Editing a nanobody against an FtsK gamma domain

A proline stands out in a loop near the end of the target, an FtsK gamma domain-containing protein from Pseudomonadota. It follows two leucines and leads into a polar tail, while helices and neighbouring loops complete the site. The binder is a nanobody.

Target: MNDPLYDRAVEVVISTRRASISAVQRHLHIGYNRAARLIEQMEKTGLVSSMGANGNRQVLLPDQSEK

Starting nanobody: QVQLVETGGGLVQPGGSLRLSCTASGFTLSSAYARWVRQAPGKGLEWLSGINPGGGSTTYADSVKGRFTISRDNAKNTLYLQMNSLQPDDTAVYFCAALLKRSDPRTPRSSFWDYWGQGTQVTVSS

Computed backbone of the complex, before any changes:
């Protein structure tokens, strides 16, 4: 069962273009572990990349301004 | 009713090729962020490739870059994955998925809806 905030977390990542746990935490007012699980769910479903060596992830979705 | 249906899977020899199709109904595929994801036996999901709305930007996982090509035919409302140089490690169920931005009647903002097909089996074996 998906976390009910998953769709909101996806919107945060797309609008900010940041696949960061802290951005999800701030925008949704949730704890680190819940935000981390939401980001990991996005990775599994192909919306963000896996974590790089520096702990960063890339947004795999194209910029919303592209057509 | 929103639906994604994958076809084109099957048995192929190593080095062979297959083209997978994913036909969407109930929405316009070109308005979605569309992608292919696979699941090998006993493993988790592995994202393979994505294509933006309008088809101007494509991305690929390193494991398939140069061998697989994502494309879309808007007239047929169909997403494709051309798979070349297939090896036994490519054996998996292949899913298409589409992320739609849709209006939520309860709020002025849109929500994202992630729709998945049932998958099609690809087996690479001699």
């Amino acid at each position: 069962m998906n976390d009910p905030l998953y769709d909101r977390a996806v919107e945060v990542v797309i609008s900010t273009r940041r696949a960061s746990i802290s951005a999800v935490q701030r925008h949704l007012h949730i704890g680190y572990n819940r935000a981390a699980r939401l980001i990991e769910q996005m990775e599994k479903t192909g919306l963000v990349s896996s974590m790089g060596a520096n702990g960063n992830r890339q947004v795999l979705l194209p910029d919303q301004s592209e057509k | 009713q929103v639906q994604l249906v994958e076809t084109g899977g099957g048995l192929v020899q190593p080095g062979g090729s297959l083209r997978l199709s994913c036909t969407a109904s109930g929405f316009t595929l070109s308005s979605a962020y569309a992608r292919w994801v696979r699941q090998a036996p006993g493993k988790g999901l592995e994202w393979l490739s994505g294509i933006n709305p309008g088809g101007g930007s494509t991305t690929y996982a390193d494991s398939v870059k140069g061998r697989f090509t994502i494309s879309r035919d808007n007239a047929k409302n169909t997403l494709y994955l051309q798979m070349n140089s297939l090896q036994p490690d490519d054996t998996a169920v292949y899913f298409c998925a589409a992320l739609l931005k849709r209006s939520d009647p309860r709020t002025p903002r849109s929500s994202f809806w992630d729709y998945w097909g049932q998958g099609t089996q690809v087996t690479v074996s001699s």

Every structure and effect on binding here is computed, not measured. Numbering is sequential along each chain, with no antibody scheme.

At the start, the binder's Tyr33 and Pro53 rest on that proline, Pro62. Its framework residue Trp47 covers target Gly46 and Leu60, and its Trp116 meets target Thr45. From CDR3, Phe112 lies on the target helix bearing Val10, Glu11 and Ile14, and Arg109 forms a salt bridge with Glu11. All edits are to the binder, each round starting from the best design so far and being compared with it.

Round 1. Problem: Arginine goes in place of Asn52 in CDR2, and asparagine in place of Lys101 in CDR3. The old residues only graze target Pro62 and Gln64, respectively. Is the predicted binder better or worse? Solution: Far better, and both edits are kept. Arg52 hydrogen-bonds to the backbone of target Leu60 and Leu61 and forms a salt bridge with Glu66, despite lying near target Arg17. Asn101 makes only faint contact, so arginine's reach and charge probably matter more, though neither edit is tested alone.

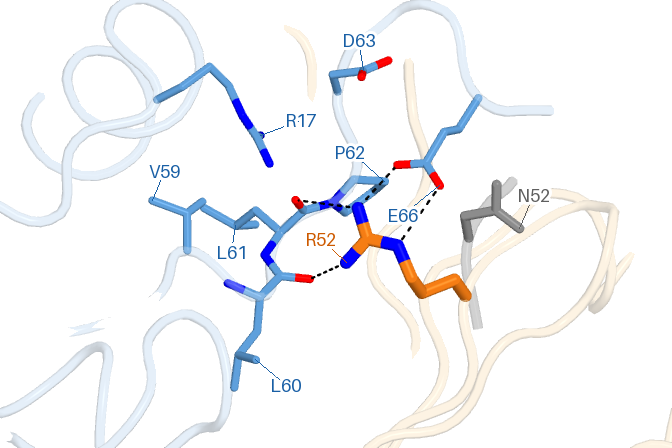
Arginine (orange) in place of Asn52 (gray), with target residues including Arg17, Leu60, Leu61 and Glu66 in blue. Only one of the repeated predictions is pictured each time, with dashes for its possible hydrogen bonds; the description keeps to bonds found in a majority of the models.

Round 2. Problem: Proline goes in place of Ser110, a CDR3 residue that brushes target Glu11. Is modelled binding tighter, looser or the same? Solution: About the same, so serine stays. Pro110 and binder Phe112 both settle against target Gln64, contacts that seem to bring little net benefit.

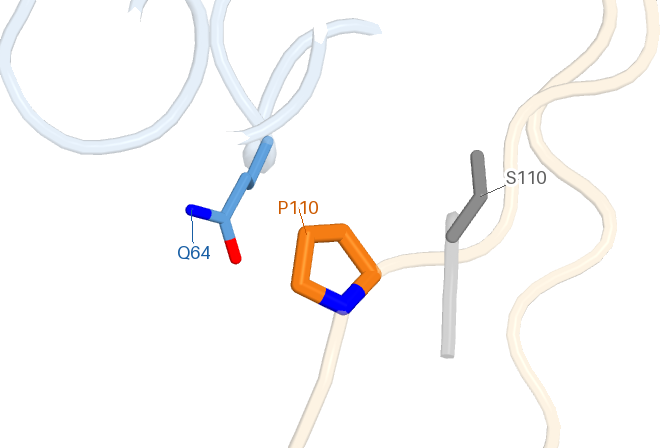
Proline in place of Ser110 beside target Gln64, with the old binder laid onto the new pose.

Round 3. Problem: Tryptophan goes in place of Arg52, which bonds to the target's loop backbone and Glu66, and isoleucine in place of Phe112, which rests on target Ile14. How does the computed bound state respond? Solution: It is greatly destabilised, and the edits are dropped. No reliable pose emerges. Losing the salt bridge or the ring against the helix could each contribute.

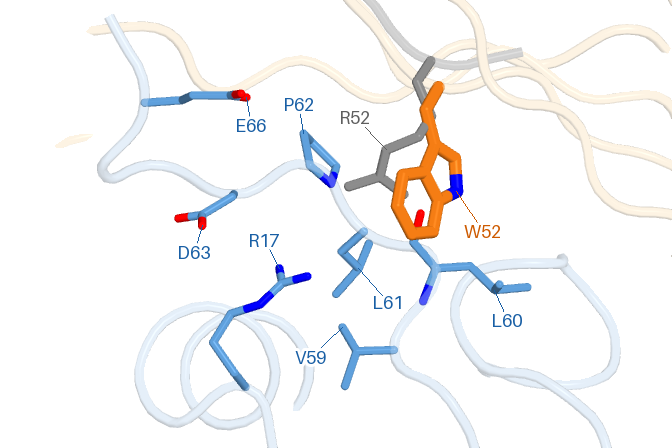
Tryptophan in place of Arg52, near target Arg17, Leu60, Leu61 and Glu66.

Round 4. Problem: Leucine goes in place of both Arg35 and Asn101, and histidine in place of Arg109. Arg35, in CDR1, hydrogen-bonds to the backbone of target Thr45. Asn101 skims target Gln64 and Glu66, and Arg109 now only skims Glu11. What happens to predicted binding strength? Solution: It decreases sharply, and nothing is kept. The binder's placement is uncertain. Arg35 has the clearest contact to lose, but the effects cannot be separated.

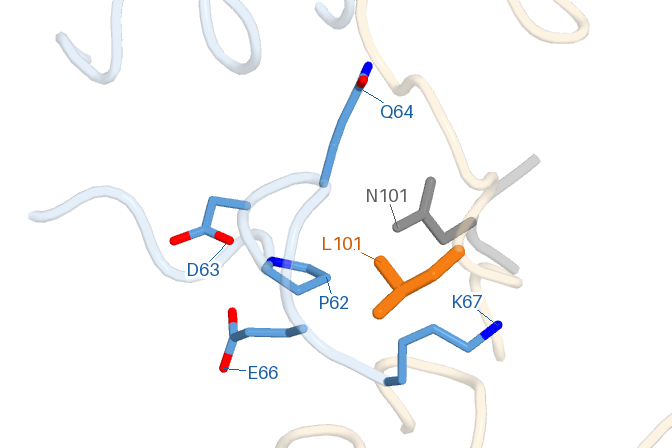
Leucine in place of Asn101, laid onto the earlier pose near target Gln64 and Glu66.

Round 5. Problem: Threonine goes in place of Arg52, the partner of target Leu60, Leu61 and Glu66, and leucine in place of Pro108, which has no lasting target contact. Would you expect a better or a worse binder? Solution: A far worse one is predicted, and both edits are discarded. The complex has no dependable arrangement. Threonine is probably too short for arginine's bonds, and removing proline may also loosen CDR3.

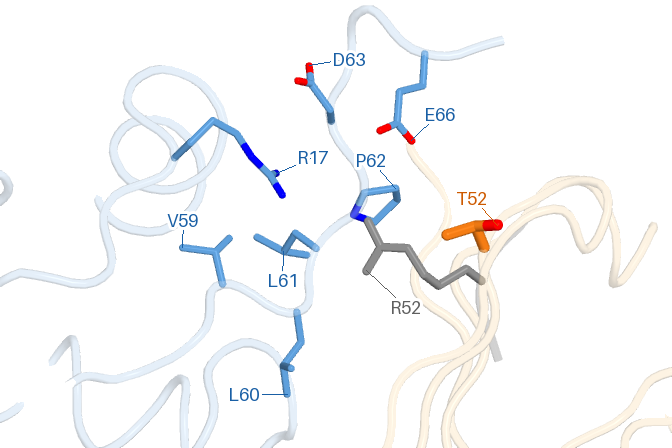
Threonine in place of Arg52, with target Arg17, Leu60, Leu61 and Glu66.

Round 6. Problem: Tryptophan goes in place of Tyr33, a CDR1 residue that hydrogen-bonds to the backbone of target Gly46 and lies against Leu60 and Pro62. Tighter, looser or the same in the prediction? Solution: Predicted binding is much looser, so tyrosine stays. Trp33 keeps those contacts and binder Arg109 meets target Arg8, but binder Arg52 loses its bond to Leu61. The larger ring may disturb its neighbours in this setting, though the contacts hardly explain so large a drop.

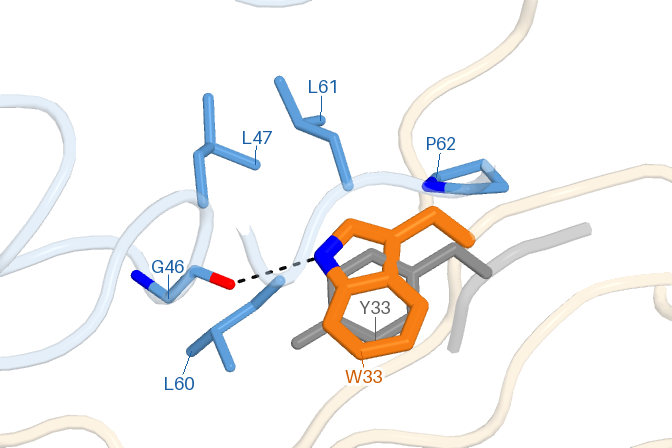
Tryptophan in place of Tyr33, among target Gly46, Leu60 and Pro62.

Round 7. Problem: Serine goes in place of Arg52, phenylalanine in place of Arg109, and proline in place of Ser111. Arg52 holds the target's Leu60 loop, Arg109 grazes target Glu11, and Ser111 has no regular partner. What is the impact on the modelled bound state? Solution: It is strongly destabilised, and the edits are left behind. No trustworthy contacts can be read. Loss of Arg52's bonds is a plausible cause, although the CDR3 edits may contribute.

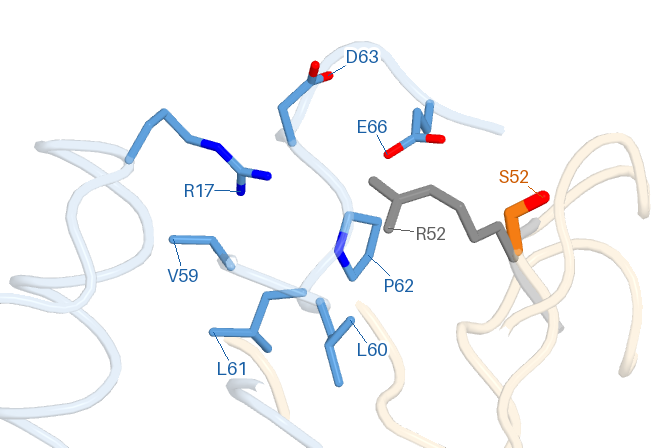
Serine in place of Arg52, laid onto the earlier pose beside target Leu60, Leu61 and Glu66.

Round 8. Problem: Tyrosine goes in place of Leu99, a CDR3 residue nestled against target Leu47 and Leu61. How does computed binding strength respond? Solution: It is essentially unaffected, and leucine stays. Tyr99 also reaches target Val10 and Ile14, and binder Arg109 regains its salt bridge with Glu11. The cost of putting a hydroxyl among hydrophobic side chains may offset these gains.

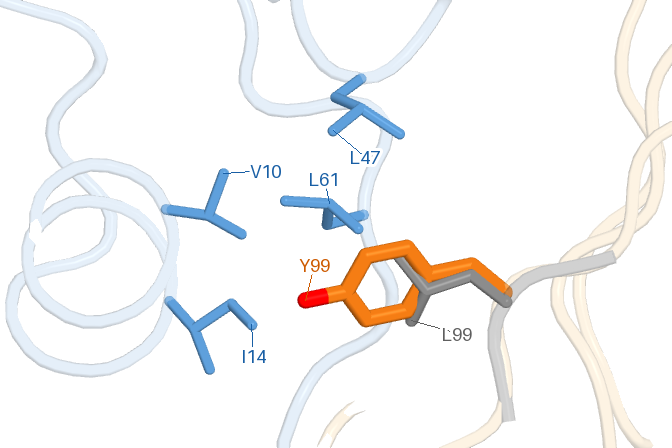
Tyrosine in place of Leu99, with target Val10, Ile14, Leu47 and Leu61.

Round 9. Problem: Isoleucine goes in place of Tyr33, valine in place of Arg52, and tyrosine in place of Arg109. Tyr33 and Arg52 bond to the target's backbone at Gly46, Leu60 and Leu61, while Arg109 brushes Glu11. Is the predicted binder better or worse? Solution: Far worse, and none is retained. The pose is unresolved, perhaps because short hydrocarbon side chains cannot supply those hydrogen bonds.

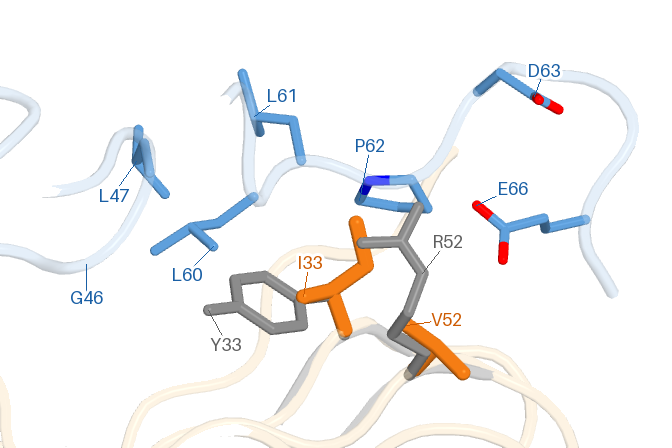
Valine in place of Arg52 and isoleucine in place of Tyr33, laid onto the earlier pose near target Gly46, Leu60 and Glu66.

Round 10. Problem: Tyrosine goes in place of Arg35, which hydrogen-bonds to the backbone of target Thr45. What is your verdict on modelled binding? Solution: Much looser, so arginine stays. The binder finds no convincing position. This lone edit suggests that arginine's flexible, positive side chain suits the backbone carbonyl at the end of the target helix better than a rigid ring does.

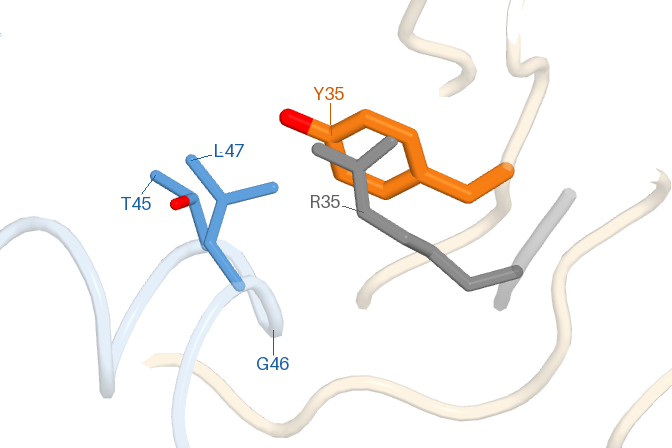
Tyrosine in place of Arg35, beside target Thr45, Gly46 and Leu47.

Round 11. Problem: Serine goes in place of Tyr33, isoleucine in place of Arg52, and aspartate in place of Asn101. In that order, the old residues cover target Leu60 and Pro62, pair with Glu66, and skim Gln64 and Glu66. How does the computed bound state fare? Solution: It is greatly destabilised, and the edits are dropped. With no reliable pose, the reasons are tentative: a ring and a salt bridge are removed, and aspartate may repel target Glu66.

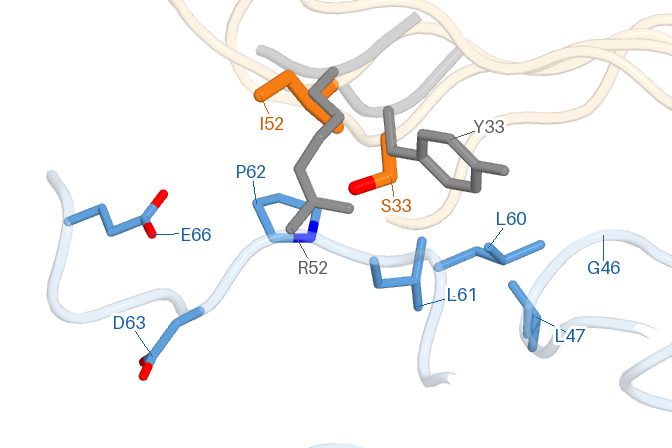
Isoleucine in place of Arg52 and serine in place of Tyr33, near target Gly46, Pro62 and Glu66.

Round 12. Problem: Arginine goes in place of Asn101, which lightly touches target Gln64 and Glu66. What is the effect on predicted binding strength? Solution: It decreases, so asparagine stays. Arg101 leans on target Gln64, and binder Tyr33 gains contact with Leu47. Arg101 forms no salt bridge, so confining this long, charged side chain may cost more than it returns.

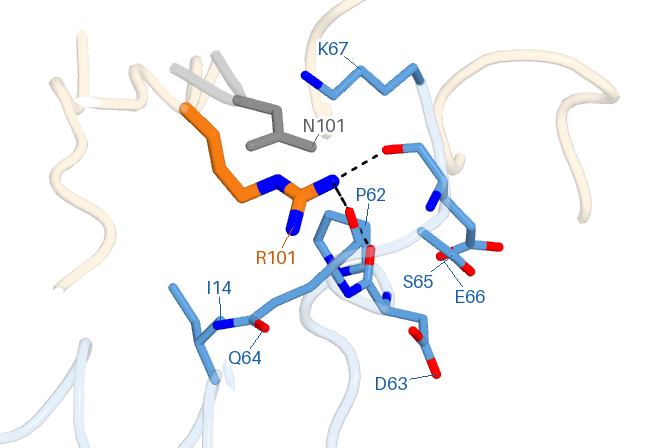
Arginine in place of Asn101, near target Asp63, Gln64 and Glu66.

Round 13. Problem: Phenylalanine goes in place of Tyr33, tryptophan in place of Arg52, and threonine in place of Ser110. The old residues respectively bond to target Gly46, hold the Leu60 loop and graze Glu11. Is the modelled binder better or worse? Solution: Far worse, and nothing carries forward. Its placement is unclear. Losing tyrosine's hydroxyl along with arginine's charge probably removes useful polar bonds.

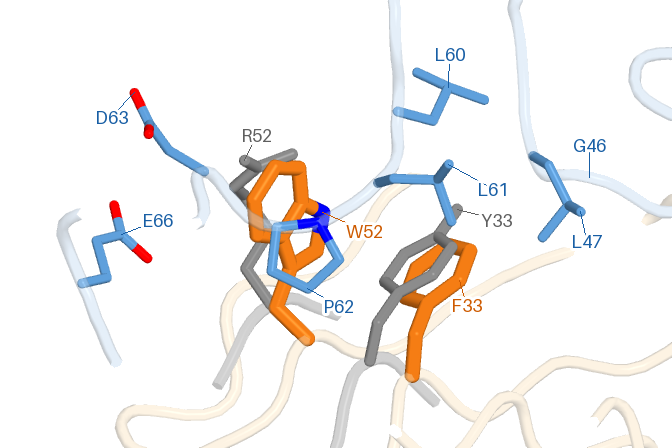
Tryptophan in place of Arg52 and phenylalanine in place of Tyr33, with target Gly46, Leu60 and Glu66.

Round 14. Problem: Serine goes in place of Gly54 in CDR2, whose backbone hydrogen-bonds to that of target Lys67. Is predicted binding tighter, looser or the same? Solution: Much looser, so glycine stays. Ser54 still bonds to the Lys67 backbone, although the backbone-to-backbone pairing is gone. That small change does not explain the size of the loss.

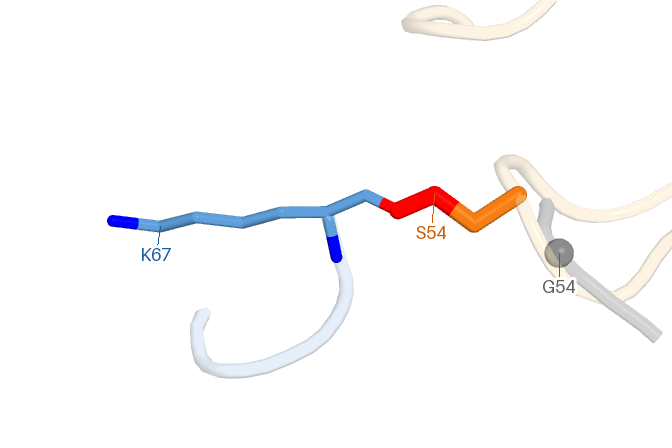
Serine in place of Gly54, beside target Lys67.

Round 15. Problem: Tyrosine goes in place of Phe112, which sits against target Ile14. How would you characterise the effect on the modelled bound state? Solution: It is stabilised, and Tyr112 joins the best design so far. The ring still rests on Ile14, so the contacts leave the gain unexplained. A hydroxyl may suit the polar surroundings of this helix.

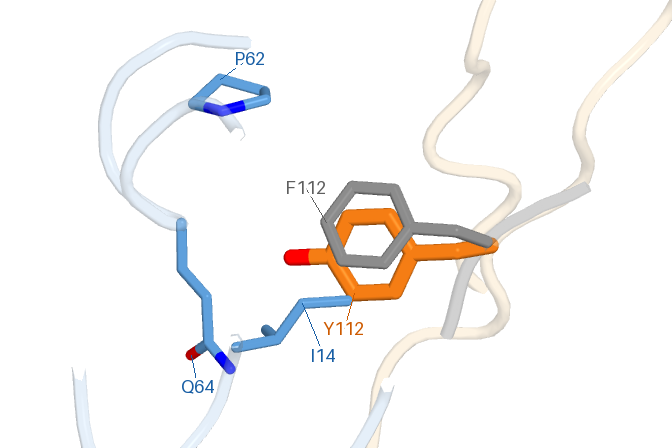
Tyrosine in place of Phe112, with target Ile14, Pro62 and Gln64.

Round 16. Problem: Tryptophan goes in place of Arg35, which bonds to target Thr45, and leucine in place of Tyr112, which covers target Ile14. What happens to computed binding strength? Solution: It decreases steeply, and both edits are discarded. No credible pose results. A ring at position 35 may again be at fault, as in round 10, but losing Tyr112 could also matter.

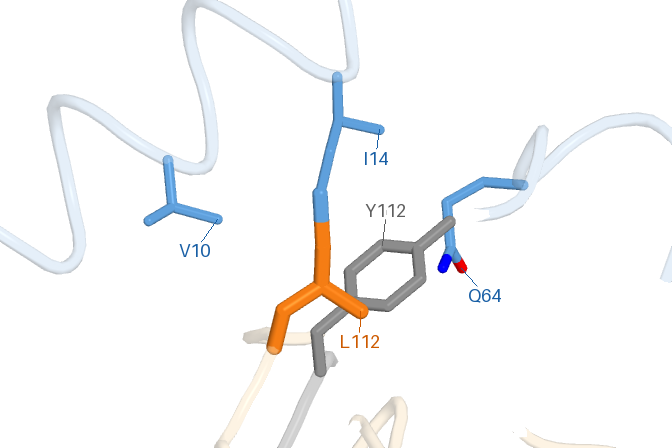
Leucine in place of Tyr112, near target Val10, Ile14 and Gln64.

Round 17. Problem: Tryptophan goes in place of Tyr33, arginine in place of Gly54, and phenylalanine in place of Leu99. Tyr33 touches target Gly46, Leu60 and Pro62, Gly54 now lacks a steady partner, and Leu99 meets target Leu47 and Leu61. Is the predicted binder better or worse? Solution: Better, and all three are kept. Trp33 adds target Leu61 to tyrosine's contacts, Arg54 lies along target Lys67 and bonds to its backbone, and Phe99 adds target Val10, Ile14 and Pro62. Binder Arg52 loses its bond to Leu61, and binder Thr59 leaves Leu60. Broader hydrophobic packing may outweigh these losses. No edit can take sole credit, and round 6 suggests that tryptophan depends on its companions.

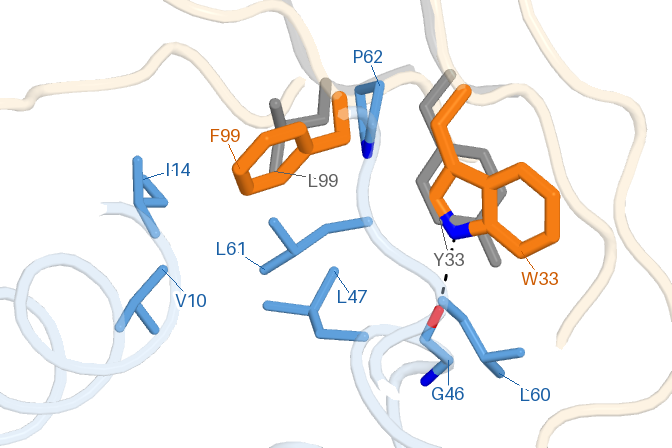
Tryptophan in place of Tyr33 and phenylalanine in place of Leu99, among target Val10, Ile14, Leu47, Leu61 and Pro62.

The best design overall comes from round 17 and is predicted to bind far better than the start. It carries Trp33, Arg52, Arg54, Phe99, Asn101 and Tyr112.

Final nanobody: QVQLVETGGGLVQPGGSLRLSCTASGFTLSSAWARWVRQAPGKGLEWLSGIRPRGGSTTYADSVKGRFTISRDNAKNTLYLQMNSLQPDDTAVYFCAAFLNRSDPRTPRSSYWDYWGQGTQVTVSS

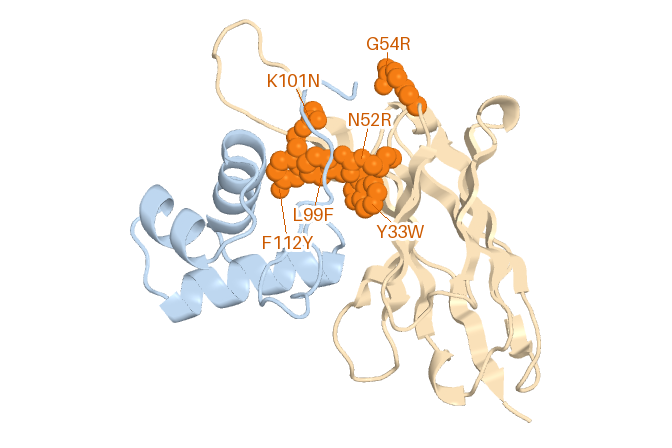
The final complex, with the target pale blue, the binder pale orange and side chains that differ from the start as orange spheres.

Against this target, the predictions favor hydrogen bonds to exposed backbone. Binder Arg35 reaches target Thr45, while Arg52 reaches Leu60 and pairs with Glu66. Along the target's tail, the final design's Asn101 bonds to Pro62 and Asp63, and its Arg54 to Lys67.

They also favor aromatic rings on the hydrophobic surface. Binder position 33 suits a ring that can bond to target Gly46 while covering Leu60 and Pro62. Phenylalanine at 99 spans the target's helix and loops, and tyrosine at 112 covers Val10 and Ile14, bonding to Asp7 in the final model. The binder's framework residues Val37, Leu45, Trp47 and Trp116 meet target Lys44 to Gly46, but are never varied.

The predictions argue against rings at 35 and against replacing Arg52, although that residue is only ever changed alongside others. They also disfavor serine at 54, arginine at 101, and tryptophan at 33 on its own. Aliphatic side chains at 112 appear only in combinations that fare poorly, so an aromatic ring is the better supported choice there.